How do you grip a surface where greasy side chains sit right beside charged ones? That is the problem on ribosome-binding factor A from Candidatus Jorgensenbacteria. Our site joins a helix, bearing hydrophobic and acidic residues, to strands that mix aromatic rings with long polar side chains.

Here is the target: MRSHHNEKLASVIEHELNLILVRDFNFGGAIVTILDATVSKDNLKARVRLGIIPYIKEVEAFMEIKKREREIRHKILKNTRLRAVPKLFFEIVQEQKTETA

And here is our starting nanobody: QVQLVESGGGPVEAGGSLRLSCAASGRTSGILSLAWFRQAPGKEREFLSVLRWSSGATSIADSVKGRFTMSRDPAKITVYLQMNGLKPEDTAVYYCAALVYREPSGSDIDDSGLDWGQGTQVTVSS

Structure prediction before any mutation:
Amino acid sequence: MRSHHNEKLASVIEHELNLILVRDFNFGGAIVTILDATVSKDNLKARVRLGIIPYIKEVEAFMEIKKREREIRHKILKNTRLRAVPKLFFEIVQEQKTETA
Amino acid sequence: QVQLVESGGGPVEAGGSLRLSCAASGRTSGILSLAWFRQAPGKEREFLSVLRWSSGATSIADSVKGRFTMSRDPAKITVYLQMNGLKPEDTAVYYCAALVYREPSGSDIDDSGLDWGQGTQVTVSS
């Protein structure tokens, strides 16, 4: 069914993205983990949730990944059997609400 | 929504100093980190520094370490970028950005990221 297709697509993206992040990025000692990937019903968008530690490195690593989004999609297309790669929307998983000081 | 307003930019002679300010308003209770970036003409936006709001801890990019420092006003949601020993290469628009806590929702996949200010111009003459 369509939900199984989206899960399979998400799994391919997640696997290849993990290889790309390890191989082609330098996060200055930060650890970037792909927590999950979810593909929209129309297969046009993918949400990629990231864990980044330590927290002080989150903004820098996140923005580096975001700015190379097109390059990442190009590499996924090249390295997989996919006919098209959805646009990637990256999120940092946010574990807690912070109170204003 | 968080609104960020940068100020303190302007012309400065090489070797000089400037202090930029970024004041946050709106739904500030969710701010996790505030950061400074810059963008020179024809270049990509460059990370400079970040402050984790809960702890006050900071990190500074190697390219400006020793010349730039980041700090906060603990009485309000305001961060500063102190820029010393300015060079013509530091000429850019300087942007403040916020990483804000966002509760997961069941809505469609859309662009989520940092909230950005409008920027303040710094121009360093030789």
């Amino acid at each position: 069914m369509r939900s199984h297709h989206n899960e399979k697509l998400a799994s391919v993206i997640e696997h290849e993205l993990n290889l790309i992040l390890v191989r082609d990025f330098n996060f200055g000692g930060a650890i970037v983990t792909i927590l999950d990937a979810t593909v929209s019903k129309d297969n046009l968008k993918a949400r990629v949730r990231l864990g980044i530690i330590p927290y002080i490195k989150e903004v820098e690593a996140f923005m580096e990944i975001k700015k190379r989004e097109r390059e990442i999609r190009h590499k996924i297309l090249k390295n997989t059997r996919l006919r098209a790669v959805p646009k990637l929307f990256f999120e940092i998983v946010q574990e807690q609400k912070t109170e204003t000081a | 929504q968080v609104q960020l307003v940068e100020s303190g930019g302007g012309p400065v002679e090489a070797g000089g100093s400037l202090r930029l300010s970024c004041a946050a308003s709106g739904r500030t209770s969710g701010i996790l980190s505030l950061a400074w970036f810059r963008q020179a003409p024809g270049k990509e936006r460059e990370f400079l520094s970040v402050l984790r709001w809960s702890s006050g801890a900071t990190s500074i990019a190697d390219s400006v370490k020793g010349r730039f420092t980041m700090s906060r006003d603990p009485a309000k949601i305001t961060v500063y970028l102190q820029m010393n020993g300015l060079k013509p290469e530091d000429t850019a628009v300087y942007y403040c950005a916020a990483l804000v806590y966002r509760e997961p929702s069941g809505s469609d996949i859309d662009d989520s990221g940092l909230d950005w200010g409008q920027g303040t111009q710094v121009t360093v003459s030789s």

All structures and outcomes here come from computation, with no affinity ever measured. Numbering runs sequentially along each chain, without an antibody scheme. Every change is in the binder, and we compare each variant with the parent, the best design so far.

## Variant 1

We begin in CDR3 with I109→V, and the modelled interaction gets weaker. Isoleucine lies against target S40, K45, A46, R47 and F89, with a backbone hydrogen bond to K45. Valine keeps only R47 and F89, so it seems too short to cover this patch.

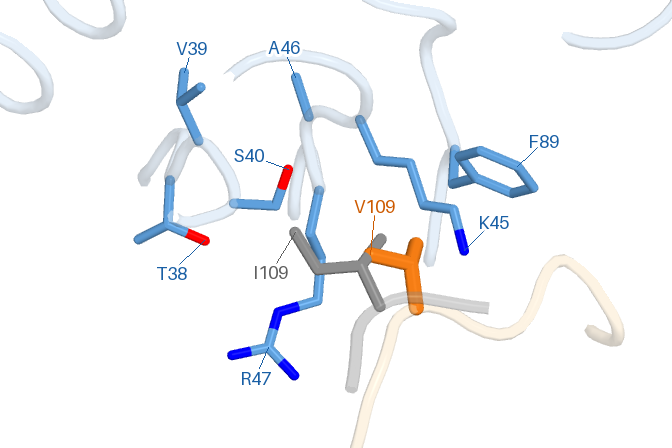
I109→V near target K45, R47 and F89, with the old side chain gray, the new one orange and target residues blue. In every panel, a dashed line is a polar contact in that particular model; the text counts only contacts that most of the models share.

## Variant 2

Together, T28→A, L32→F, A57→P and S59→A are expected to hurt badly. Phenylalanine adds target E58 and I92 to leucine's contact with Q94, and proline picks up target Y55. But the binder shifts, and its D111 leaves target F89. Local gains can evidently accompany an overall loss, though we cannot single out a culprit.

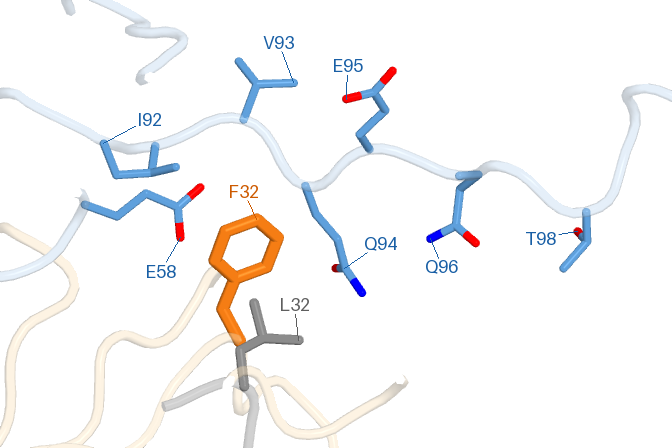
L32→F beside target E58, I92 and Q94.

## Variant 3

With S29→T in CDR1, the modelled interaction is essentially unchanged. Serine only grazes target T98, and threonine finds no lasting partner, so little seems at stake here. We keep the parent.

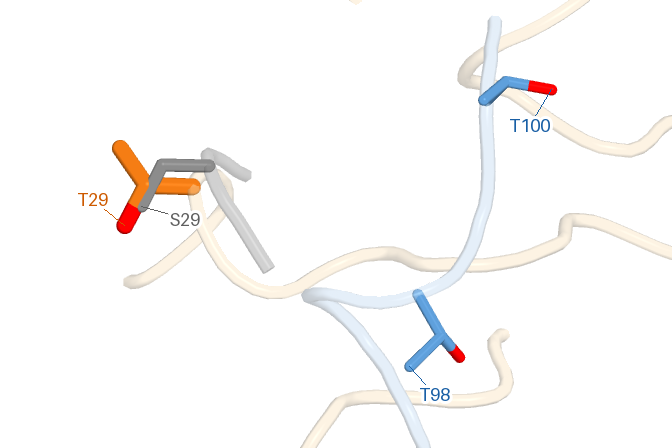
S29→T with target T98 and T100.

## Variant 4

Now take S29→V, L32→T, R52→N and R102→T. The modelled interaction gets much weaker, and the binder cannot be placed reliably. In the parent, L32 and R102 contact target Q94, while R52 rests on target Y55 and pairs with E58. Disturbing these is a plausible cause, but we have no trustworthy new contacts to check.

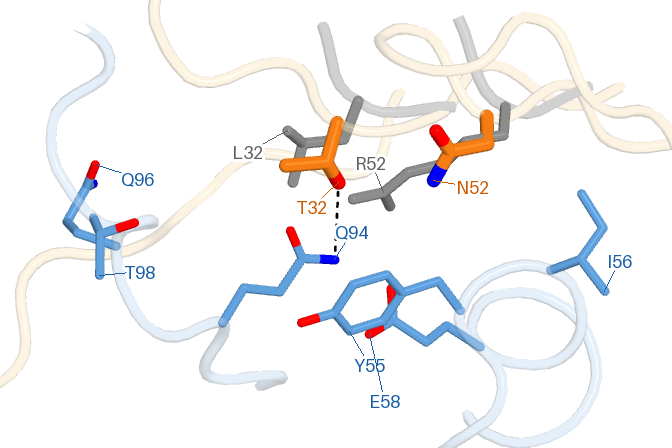
R52→N and L32→T around target Y55, E58 and Q94.

## Variant 5

The CDR3 pair L99→M and Y101→P is expected to hurt. Methionine stays on target E58 and V59 and trades I92 for F62. Proline gives up tyrosine's contacts with target Q94, Q96 and K97, and may also constrain the loop. Either change could be responsible.

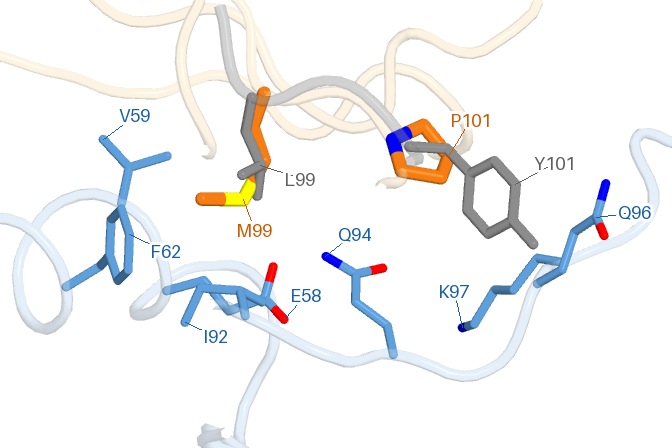
L99→M and Y101→P among target V59, F62, I92 and Q94.

## Variant 6

When we combine I31→S and D111→W, the modelled interaction weakens sharply. Serine gains a hydrogen bond to target Q94. Tryptophan, however, replaces a salt bridge to target K66 and contact with F89 by lying against R47 and E91. Binder I109 also loses its hydrogen bond to target K45, suggesting that the bulky ring unsettles the loop.

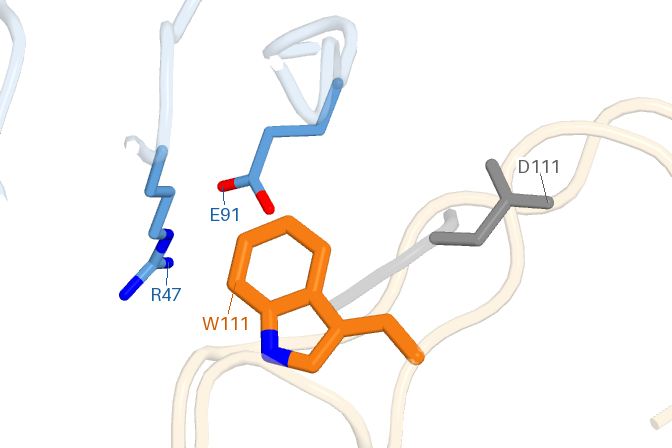
D111→W near target R47 and E91, with the old binder overlaid on the new pose.

## Variant 7

Next come I31→A, W53→M, Y101→L and I109→T, a set expected to hurt. Positions 31 and 53 have no stable contacts before or after. L101 merely brushes target Q94, and T109 merely brushes target F89. Thinner CDR3 packing is the likely cost.

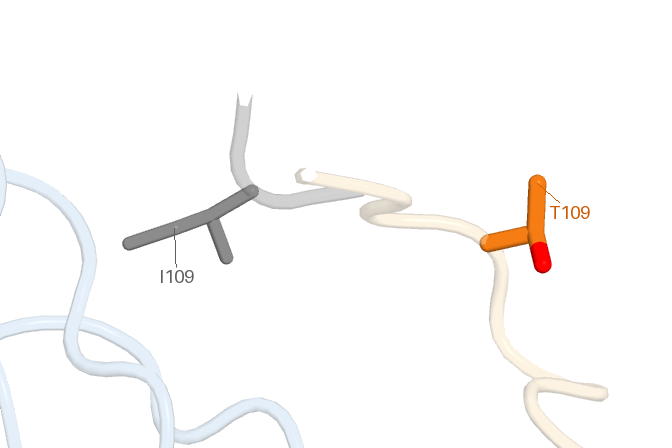
I109→T, with the old binder overlaid on the new pose and no target residue within drawing range.

## Variant 8

With D110→L, the modelled interaction gets stronger. Aspartate hardly reaches target F89, whereas leucine settles against target R47 and adds a backbone hydrogen bond to it. Arginine has a hydrocarbon stem, which may suit an uncharged neighbor.

The binder also shifts: S33 bonds to target Q94, F47 meets target I56 and L99 meets target F62, while I109 loses part of its hold. The benefit may therefore be spread out. We carry L110 forward.

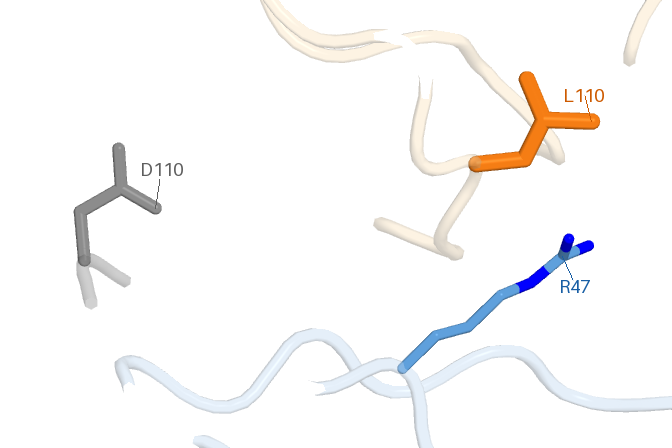
D110→L beside target R47, with the old binder overlaid on the new pose.

## Variant 9

What about S112→G? It is expected to hurt. This CDR3 serine nestles against target F62, E91 and I92, pairs backbone to backbone with F90, and hydrogen-bonds to the backbone of I92. Glycine leaves only glancing contacts, and the pose moves. Serine's hydroxyl and less flexible backbone probably pin the loop to the strand.

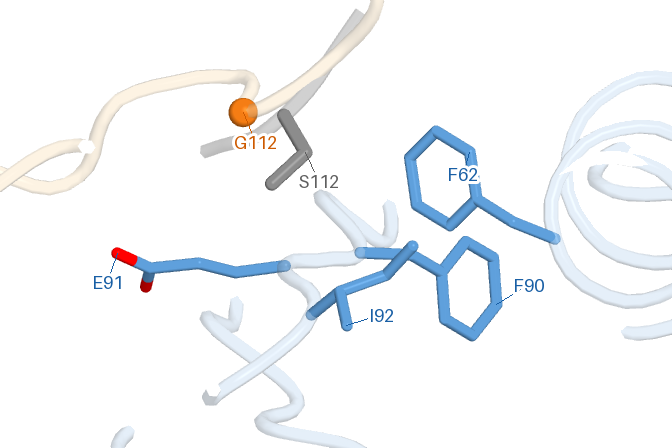
S112→G against target F62, F90, E91 and I92.

## Variant 10

In CDR2, R52→S makes the modelled interaction far weaker. Arginine spans target Y55 and Q94 and forms a salt bridge with E58. Serine keeps only Y55, albeit with a backbone hydrogen bond. This lone change shows that the arginine matters, presumably through its reach, its charge or both.

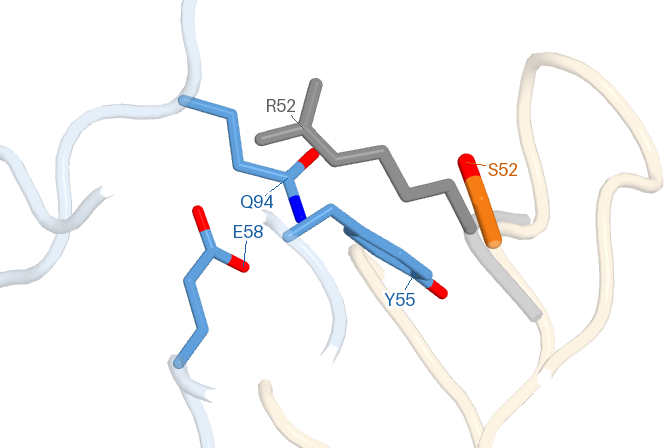
R52→S with target Y55, E58 and Q94.

## Variant 11

The combination S33→Y, L51→A, I109→Y and L110→I is expected to hurt severely, and no dependable arrangement emerges. In the parent, S33 bonds to target Q94, I109 covers target K45 and F89, and L110 holds target R47. The tyrosines might crowd these places, but that is a guess.

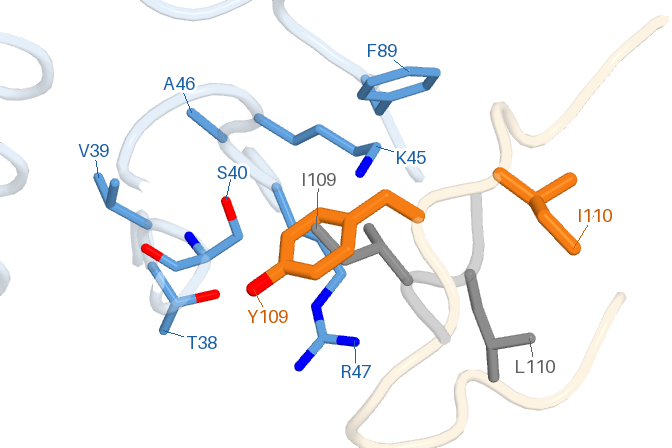
I109→Y and L110→I near target K45, R47 and F89.

## Variant 12

With L51→Y, S54→A, S59→T and S112→G, the modelled interaction again gets far weaker, and the binder's placement is uncertain. We remove the serine that bonds to target F90 and I92, and alter the one touching target I56. Glycine alone costs less, so the other changes probably add to the damage.

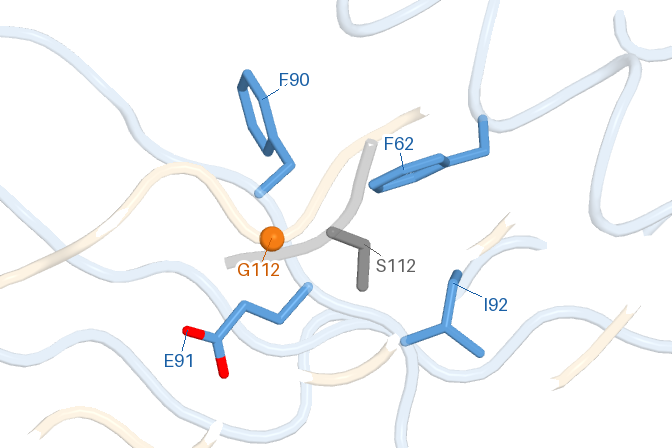
S112→G beside target F62, F90 and I92.

## Variant 13

Back in CDR3, P104→V and L114→I are expected to help. Valine keeps proline's contact with target F89 and adds K45. Isoleucine stays on target F62 and M63 but leaves V59. Meanwhile, binder D111 gains a hydrogen bond to the backbone of target F90, and L110 loses its bond to target R47. Perhaps the loop sits better along the strand, though we cannot divide the credit. Both changes join the parent.

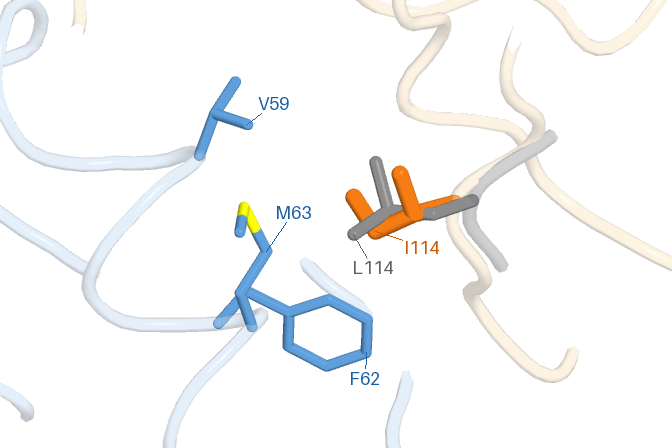
L114→I against target V59, F62 and M63.

## Variant 14

Consider L32→R, V50→E, S54→R and Y101→L. The modelled interaction weakens greatly. V50 lies on target Y55, but glutamate here brings its negative charge close to target E58, where repulsion is likely. R32 only skims target Q94, and L101 lacks tyrosine's hydrogen bond to target I92. Binder R52 regains a salt bridge to target E58, absent in this parent, without rescuing the set.

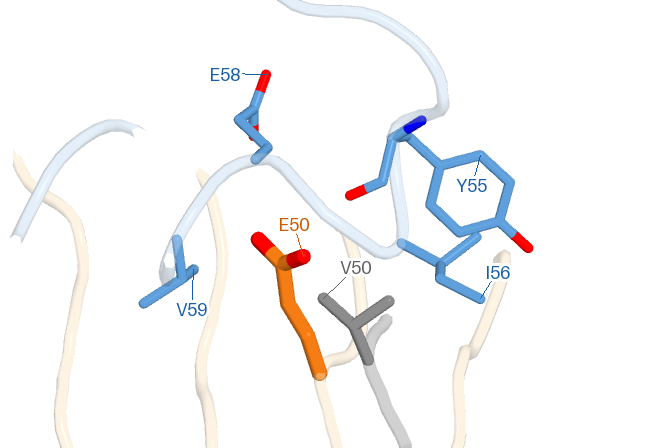
V50→E among target Y55, I56, E58 and V59.

## Variant 15

Now consider S55→T, T58→A, Y101→L and E103→L. The modelled interaction gets stronger, and the contacts do not explain why. T55, A58 and L103 have no lasting partners. L101 stays against target E91 but gives up the bond to I92, and binder V104 leaves target K45. Notice that Y101→L also appears in weaker variants, so its own effect remains unknown. We keep all four changes.

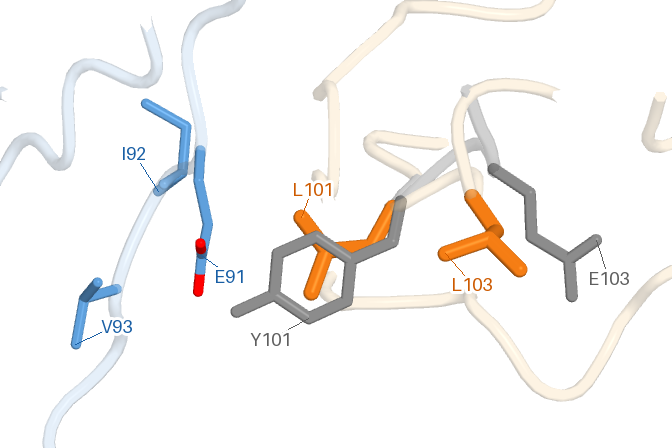
Y101→L and E103→L with target E91, I92 and V93.

## Variant 16

Taken together, S33→R, V50→T, L101→W and L110→W are expected to hurt a great deal. Arginine exchanges serine's hydrogen bonds to target Y55 and Q94 for salt bridges with E58 and E95, and W101 adds target Q94. However, T50 loses target I56, W110 makes only faint contacts, and binder S112 loses a hydrogen bond to target F90. The new charge pairs apparently cannot make up for a poorer fit.

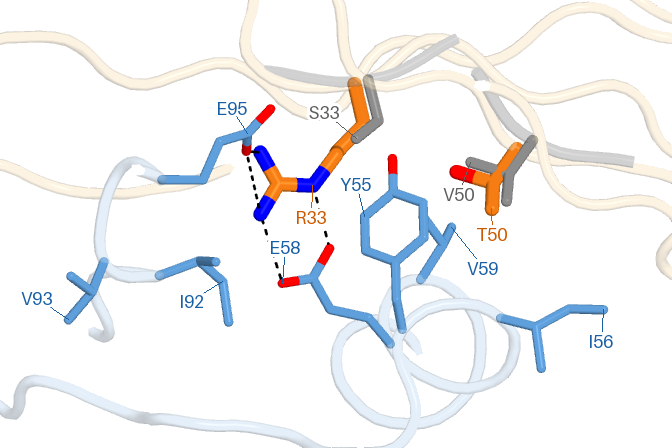
S33→R and V50→T around target Y55, I56, E58 and E95.

## Variant 17

L110→Y leaves the modelled interaction about where it is. Both side chains rest against target E91, which suggests room for more than one uncharged shape. Leucine stays.

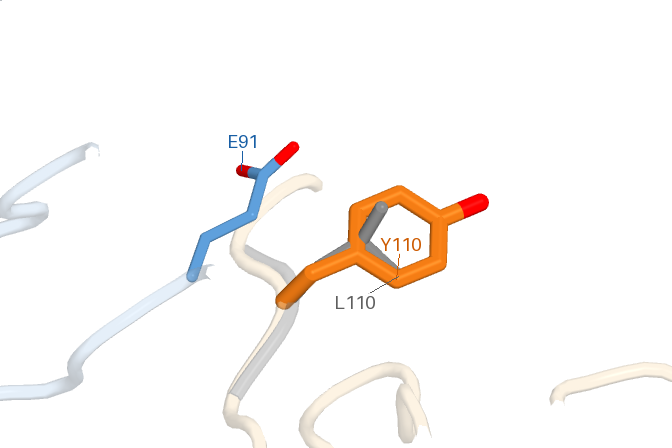
L110→Y beside target E91.

## What this target wants

Our best design carries S55→T, T58→A, Y101→L, E103→L, P104→V, D110→L and L114→I. Its interface is confidently predicted, and its modelled interaction is far stronger than at the start.

Here is its sequence: QVQLVESGGGPVEAGGSLRLSCAASGRTSGILSLAWFRQAPGKEREFLSVLRWSTGAASIADSVKGRFTMSRDPAKITVYLQMNGLKPEDTAVYYCAALVLRLVSGSDILDSGIDWGQGTQVTVSS

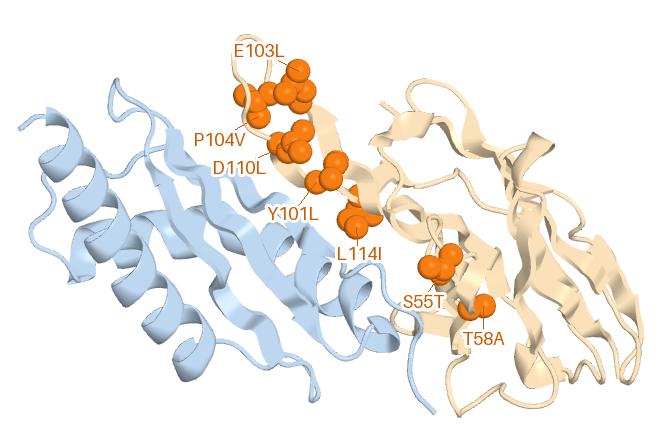
The whole final complex, with the target pale blue, the binder pale orange and side chains that differ from the start as orange spheres.

Over the target's helix, the predictions favor a hydrophobic cover. Binder F37, F47, V50, L99, I114 and W116 spread across target Y55, I56, V59, F62 and M63, although the framework aromatics are never varied. Between target Y55 and Q94, they favor the long arginine at binder position 52, with little S33 supplying hydrogen bonds alongside.

Along the strands, they favor serine at binder position 112 to bond with the target's backbone, isoleucine over valine at 109, and leucine or tyrosine over aspartate at 110. Binder D111 is worth keeping for its pairing with target K66, though no variant tests it alone.

They disfavor trimming positions 52, 109 or 112. More tentatively, since these changes come in groups, they disfavor an acid facing target E58 and bulk at binder positions 33 or 111. The favored binder covers the greasy patches and puts polar groups where a partner is already within easy reach.